The target was NEDD8, a ubiquitin-like protein, with the sequence: MLIKVKTLTGKEIEIDIEPTDKVERIKERVEEKEGIPPQQQRLIYSGKQMNDEKTAADYKILGGSVLHLVLALRGGGGLRQ

The starting binder was a 122-residue nanobody: QVQLQESGGGLVQPGGSLRLSCAASGFKGRPILMSWVRQAPGEGREWVSSILVENGATYYDDSVKGRFTIARDNVKNTLYLLMDSLKSDDTAVYYCTTLVVNRGTELIEEVWGQGTQVTVSS

The site lay on NEDD8's β-sheet, where Ile44 and Val70 form a hydrophobic patch with His68 and the loop residue Leu8. Around it sit Arg42, the turn from Ser46 to Gln49, and the C-terminal stretch that runs on from Leu71. Residues are numbered sequentially along each chain, without an antibody numbering scheme. All the structures and binding effects described here were computed, and none was measured.

In the starting model, the binder's CDR1 covered the patch with Ile32 and Leu33, while its Trp47, Ser50 and Tyr59 gathered around the turn at target Gly47. From CDR3, Ile108 paired backbone to backbone with target Leu71, and Glu110 reached target Arg42 and Gln49. Each mutant was built on the running best and compared with it, beginning with this design.

The first mutation, E109V, replaced a CDR3 glutamate that had no steady contact with NEDD8. Predicted affinity was essentially unchanged, and the starting design stayed in place. The valine settled against target Leu73, but the salt bridge from binder Asp62 to target Lys60 disappeared. The gain and loss may have offset each other, or both may have been minor.

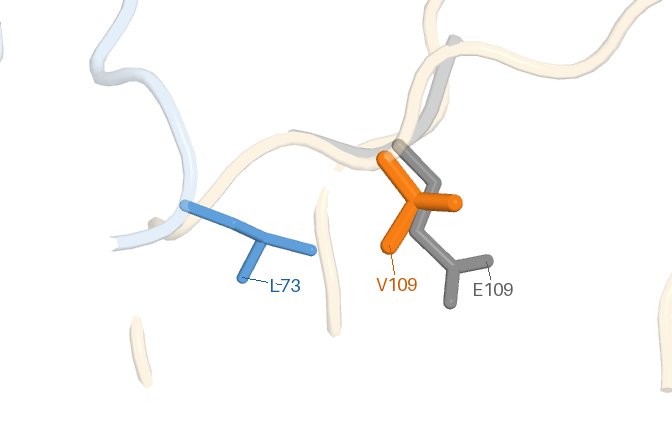
E109V beside target Leu73, with the old side chain in gray, the new one in orange and the target in blue. Each close-up shows one of several predicted models, with close polar atoms joined by dashes; the text goes by what most predictions agree on, which may be fewer bonds.

L99R put a charged residue in place of the CDR3 leucine that rested on target Gln49. This mutant ranked worse and was dropped. It could not be placed reliably on NEDD8, so its contacts are unknown. One possibility is that a long, positive side chain was unwelcome so near target Arg42.

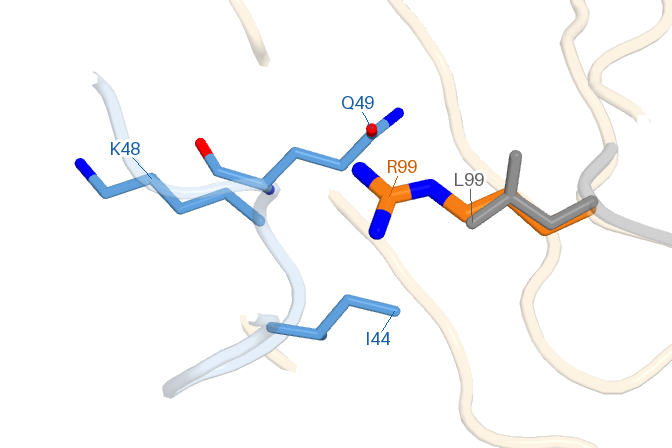
L99R laid onto the earlier design's pose, with target Ile44, Lys48 and Gln49.

Binder Glu110 formed a salt bridge with target Arg42 and a hydrogen bond with Gln49, and E110I exchanged it for a branched hydrocarbon. The change was predicted to diminish binding and was not kept. No trustworthy complex emerged, but isoleucine can make neither side-chain interaction, which is the simplest explanation.

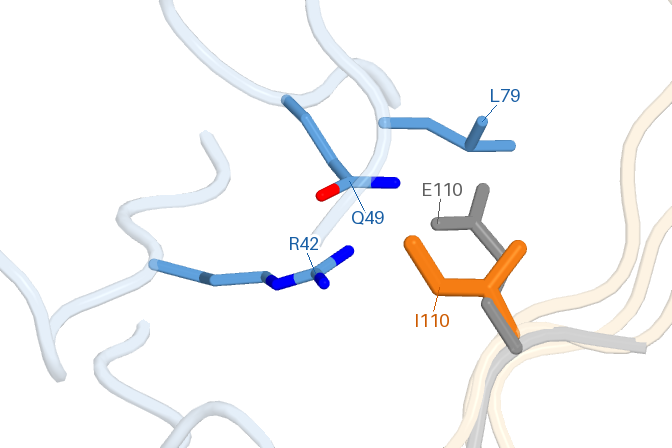
E110I superimposed on the earlier pose, near target Arg42, Gln49 and Leu79.

L99I+E109R combined an isomer of the leucine touching target Gln49 with a charge reversal at the unengaged Glu109. The pair ranked about level with the starting design, which remained the running best. Ile99 still met Gln49, and Arg109 found no lasting partner. Taken with E109V, this suggested that charge at binder position 109 mattered little.

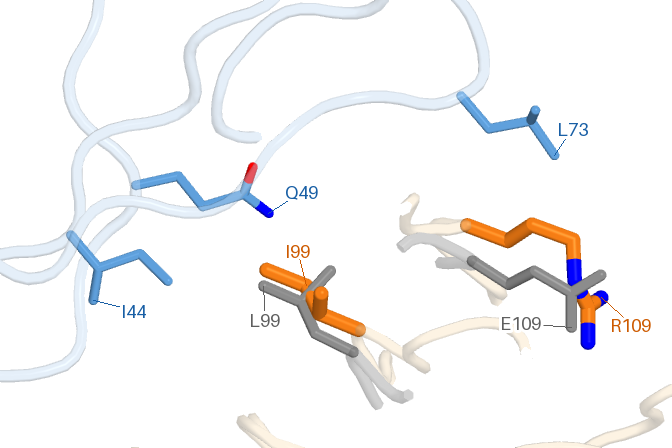
L99I+E109R with target Ile44, Gln49 and Leu73.

V101I added one carbon to a CDR3 valine that only grazed target Leu8. It made no appreciable difference to predicted binding and was not carried forward. The isoleucine was just as marginal against Leu8, so the extra carbon probably buried little. Elsewhere, binder Leu52 came to rest on target His68, without evident benefit.

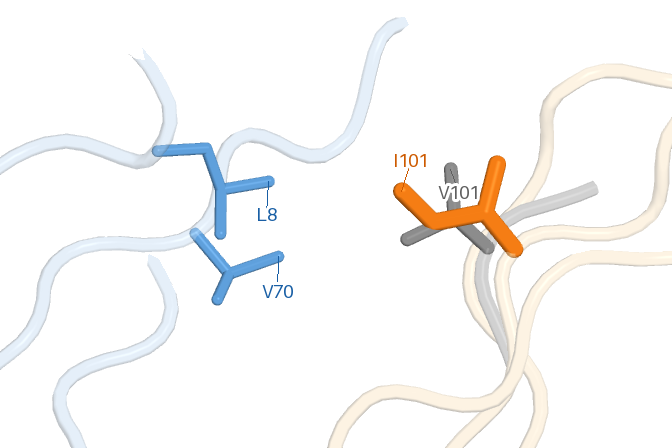
V101I near target Leu8 and Val70, with the old binder laid onto the new pose.

In the running best, Leu52 of CDR2 merely brushed target His68, and L52W gave it a broad aromatic ring. The mutant ranked far better and became the new running best. Trp52 lay against both Ile44 and His68 of NEDD8, and binder Leu107 picked up contacts with target Leu71 and Ala72. The indole probably covered a part of the hydrophobic patch that leucine was too small to span, and may have helped to seat CDR3 as well.

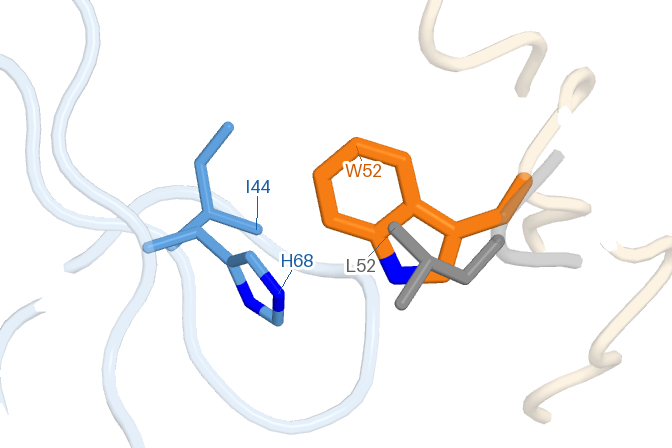
L52W with target Ile44 and His68.

With Trp52 in place, L107A shortened the CDR3 leucine lying along target Leu71, Ala72 and Leu73. Predicted affinity was far lower, so the leucine stayed. Alanine kept only a glancing contact with Leu73. Binder Ile32 gained target Val70, but Trp47 and Val101 lost target Gln81 and Leu8, respectively. A methyl group was presumably too little to cover this nonpolar stretch of NEDD8's tail.

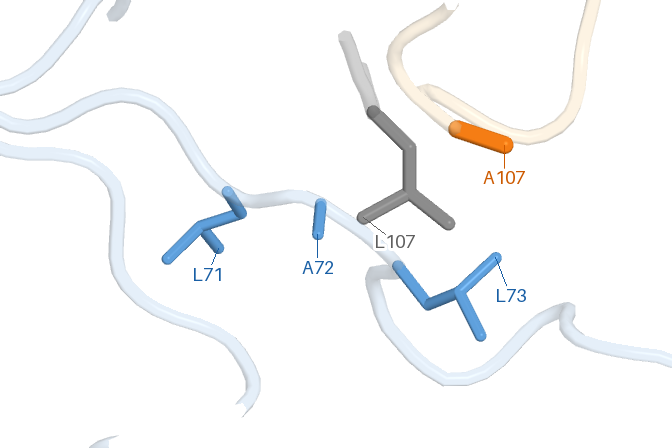
L107A alongside target Leu71, Ala72 and Leu73.

I108W enlarged the neighboring isoleucine, which touched target Arg42, Val70 and Ala72 and shared a backbone hydrogen bond with Leu71. It ranked far worse and was discarded. The tryptophan spread over those residues and on to target Gly76 and Gly77, but the backbone bond was gone. Its bulk probably disturbed the pairing of the two chains, and the wider contact did not compensate.

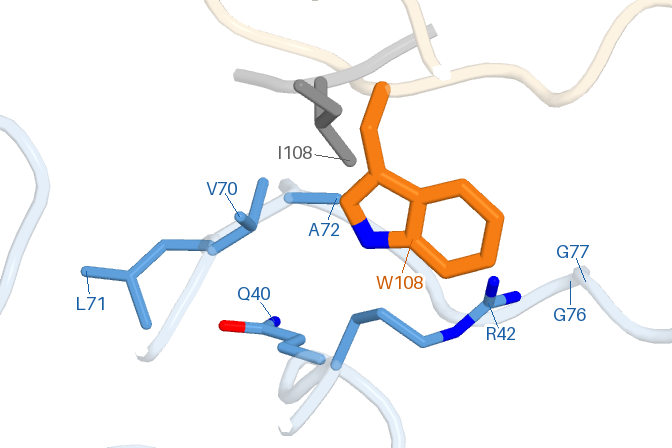
I108W among target Gln40, Arg42, Val70, Leu71, Ala72, Gly76 and Gly77.

L99I then appeared alone on the Trp52 background, again altering the leucine next to target Gln49. Here it was predicted to diminish binding, and Leu99 was retained. Isoleucine held on to Gln49, but binder Glu110 lost its salt bridge to target Arg42, and binder Trp112 left target Leu79. Branching closer to the backbone may have nudged these neighbors. The earlier neutral result involved both a different background and E109R, so the source of the difference is unclear.

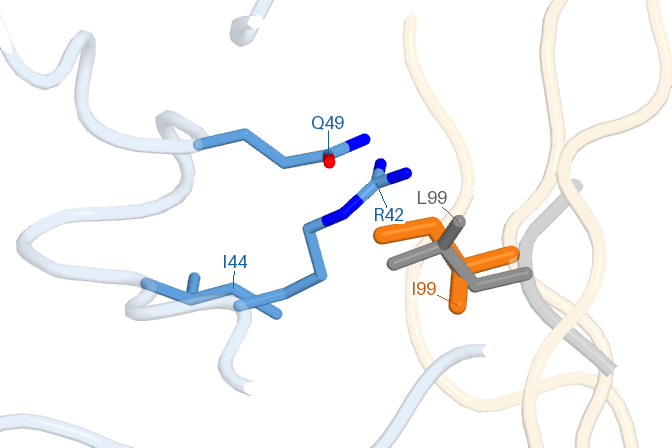
L99I with target Arg42, Ile44 and Gln49.

L99V+I108V trimmed two CDR3 side chains, one facing target Gln49 and the other Arg42, Val70 and Ala72. Predicted affinity was lower, and neither mutation was kept. Val99 had no consistent contact, while Val108 preserved the backbone bond to target Leu71 but packed only against Val70. Thinner packing is the likely cause, though it cannot be assigned to either position alone.

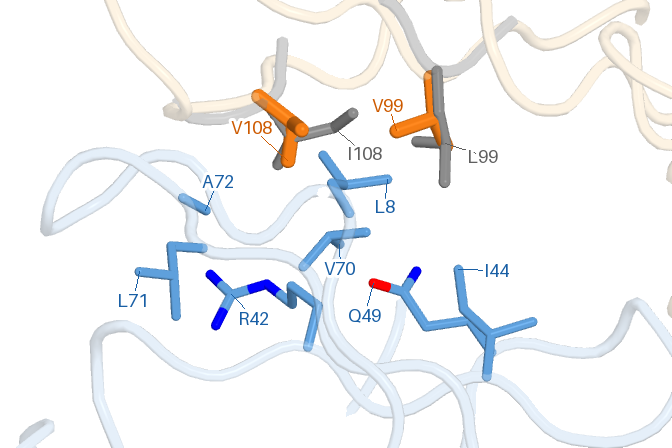
L99V+I108V with target Leu8, Arg42, Ile44, Gln49, Val70, Leu71 and Ala72.

S50L+L107F changed the CDR2 serine that hydrogen-bonded to the backbone of target Gly47, together with the leucine spanning target Leu71 to Leu73. This mutant ranked far worse and was set aside. Its position on NEDD8 was too uncertain to interpret. Leucine lacks serine's hydroxyl and might have crowded the turn, but the phenylalanine could also have fitted poorly against the tail.

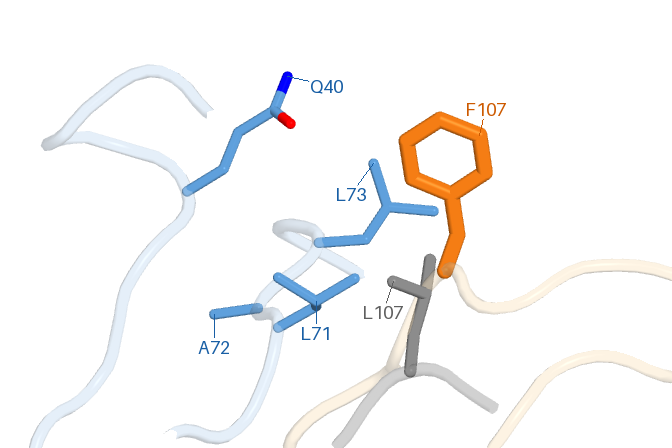
L107F with target Gln40, Leu71, Ala72 and Leu73.

E110T placed a short polar residue where the binder's glutamate engaged target Arg42 and Gln49. It was predicted to diminish binding greatly, leaving the running best unchanged. As with isoleucine, there was no dependable model of the complex. A hydroxyl was apparently no substitute for glutamate's charge and reach.

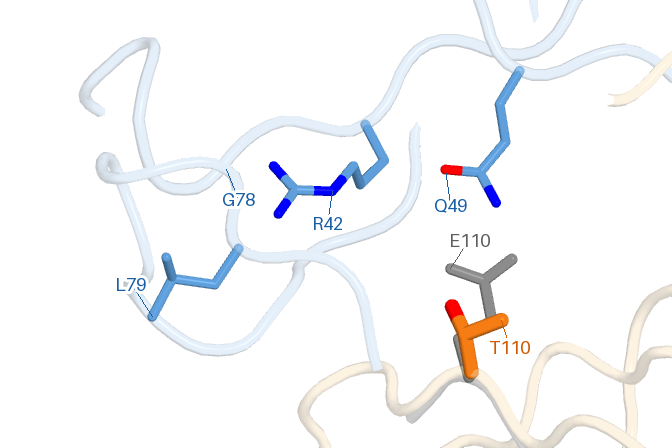
E110T near target Arg42, Gln49, Gly78 and Leu79.

In CDR1, L33E introduced a carboxylate at the leucine that sat on target Ile44 and Gly47. Predicted affinity was much lower, and the mutation was dropped. No binding geometry could be assigned with confidence. Burying a charge against Ile44 would mean stripping away its water with no countercharge in return, which plausibly explains the loss.

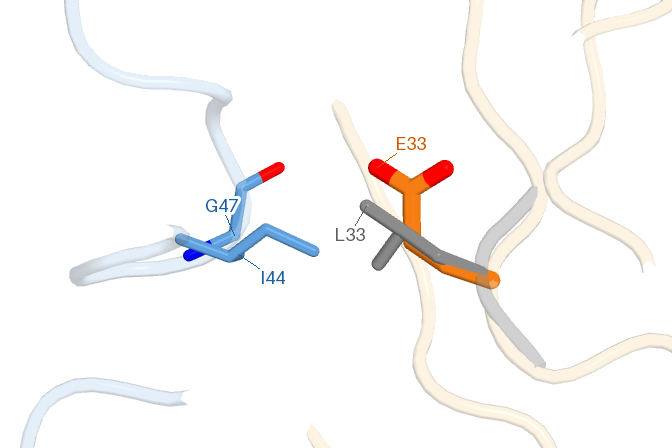
L33E laid onto the earlier design's pose, with target Ile44 and Gly47.

I108T brought a hydroxyl to the isoleucine position that contacted target Arg42, Val70 and Ala72 and paired with Leu71. It was predicted to boost binding and joined L52W in the running best. Thr108 kept the Val70 contact, hydrogen-bonded to Arg42 and the Leu71 backbone, and extended the main-chain pairing to Leu73. Nearby, binder Leu99 gained target Arg42, while Leu107 gave up target Ala72. Threonine probably suited this spot because it retained a compact, strand-favoring shape while satisfying polar groups at the edge of the patch.

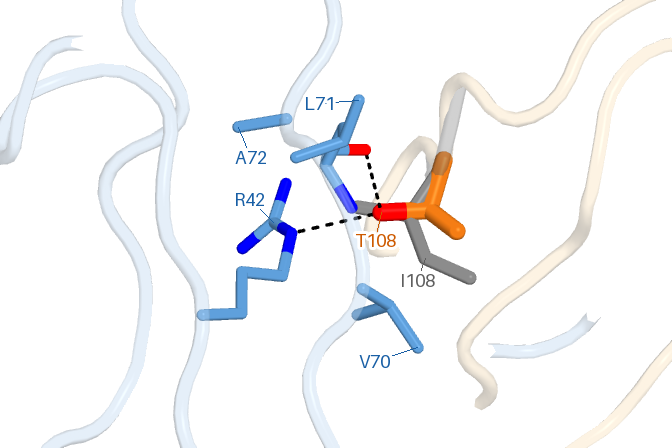
I108T with target Arg42, Val70, Leu71 and Ala72.

Y59H+E106L altered the CDR2 tyrosine over target Ser46 and Gly47 and the CDR3 glutamate against target Thr9. The mutant ranked better, and both mutations were carried forward. His59 kept the tyrosine's contacts and added a hydrogen bond to the Ser46 backbone, while Leu106 stayed on Thr9. Binder Ile32 and Trp47 let go of target Leu8 and Gln81, respectively. The new bond, a less polar neighbor for Thr9, or both could account for the gain, since neither mutation was tried alone.

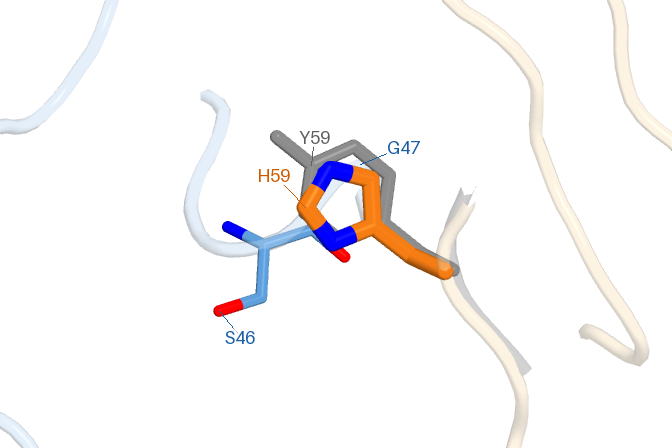
Y59H beside target Ser46 and Gly47.

L99W put an indole on binder position 99, whose leucine now leaned on target Arg42. Predicted affinity was far lower, and the running best stood. Trp99 touched both Arg42 and Gln49, but the hydrogen bonds they had made with binder Thr108 and Glu110, respectively, were lost. The ring seems to have intruded on a polar network that was worth more than the added packing.

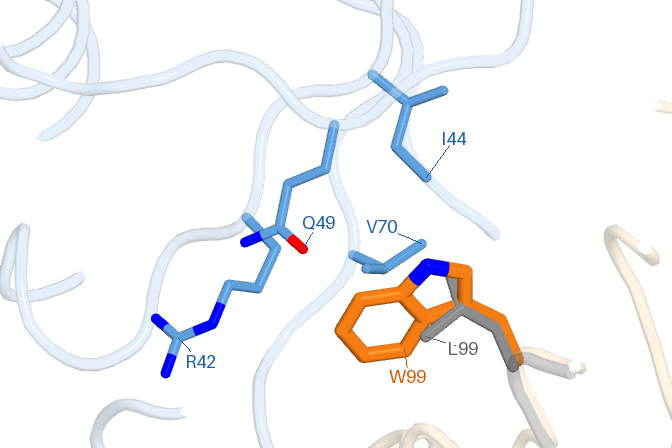
L99W with target Arg42, Ile44, Gln49 and Val70.

L33E was repeated on the current background, where the leucine still covered target Ile44 and Gly47. It again ranked far worse and was rejected. Once more the complex could not be modelled convincingly, suggesting that the gains elsewhere had not made a charge on the patch tolerable.

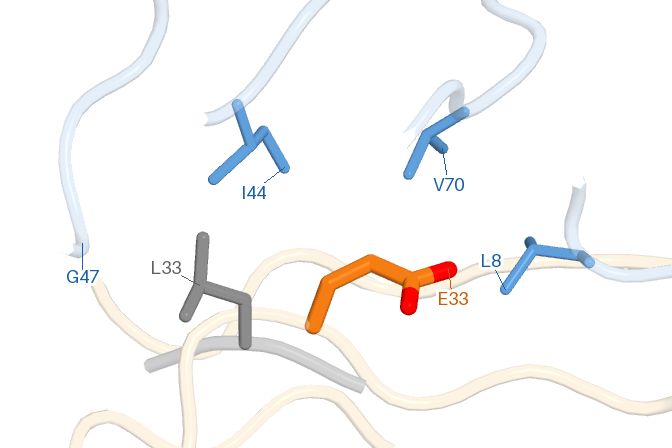
L33E with target Leu8, Ile44, Gly47 and Val70.

T108Y substituted a phenol for the threonine that touched target Val70 and hydrogen-bonded with Arg42, Leu71 and Leu73. The mutation was predicted to diminish binding sharply, so Thr108 remained. Tyrosine packed more widely and retained both the main-chain pairing and a hydrogen bond to Arg42. However, it lost the side-chain bond to the Leu71 backbone and its own backbone's bond to Arg42, while binder Leu99 and Glu109 came away from target Arg42 and Leu73, respectively. As with tryptophan, the ring was probably too large for this position.

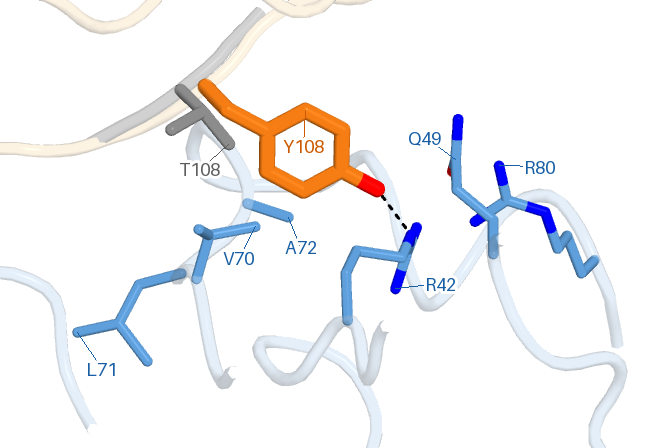
T108Y among target Arg42, Gln49, Val70, Leu71, Ala72 and Arg80.

The best design overall carried L52W+Y59H+E106L+I108T. It ranked far better than the start, and its interface was predicted with confidence.

Its sequence was: QVQLQESGGGLVQPGGSLRLSCAASGFKGRPILMSWVRQAPGEGREWVSSIWVENGATHYDDSVKGRFTIARDNVKNTLYLLMDSLKSDDTAVYYCTTLVVNRGTLLTEEVWGQGTQVTVSS

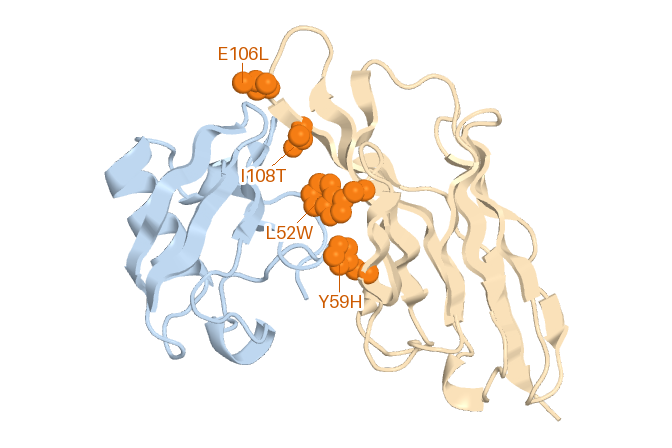
The whole final complex, with NEDD8 in pale blue, the binder in pale orange and the side chains that differ from the start as orange spheres.

Taken together, the predictions favored a binder that covered NEDD8's hydrophobic patch and made well-placed hydrogen bonds around its rim. On the patch, that meant leucine at binder position 33 against target Ile44, and tryptophan at 52 spanning Ile44 and His68. At the target's Ser46–Gly47 turn, the best design used Ser50 and His59 to bond to the backbone, although these positions, like Leu106, were only ever changed in pairs.

Along the target's tail, the predictions favored a substantial nonpolar side chain at binder position 107 and a compact threonine at 108, able to pair with the backbone and also engage target Arg42. Leucine was unsurpassed at binder position 99. Glutamate was preferred at 110, where the final model showed the hydrogen bond to target Gln49, though no longer the salt bridge. Binder positions 101 and 109 seemed indifferent to the changes tried.

The changes to avoid were a negative charge at binder position 33, truncation at 107, loss of the carboxylate at 110, arginine at 99, and large aromatics at 99 or 108. Added bulk was favored where it reached uncovered hydrophobic surface, and disfavored where it disturbed the hydrogen bonds around NEDD8's Arg42 and Leu71.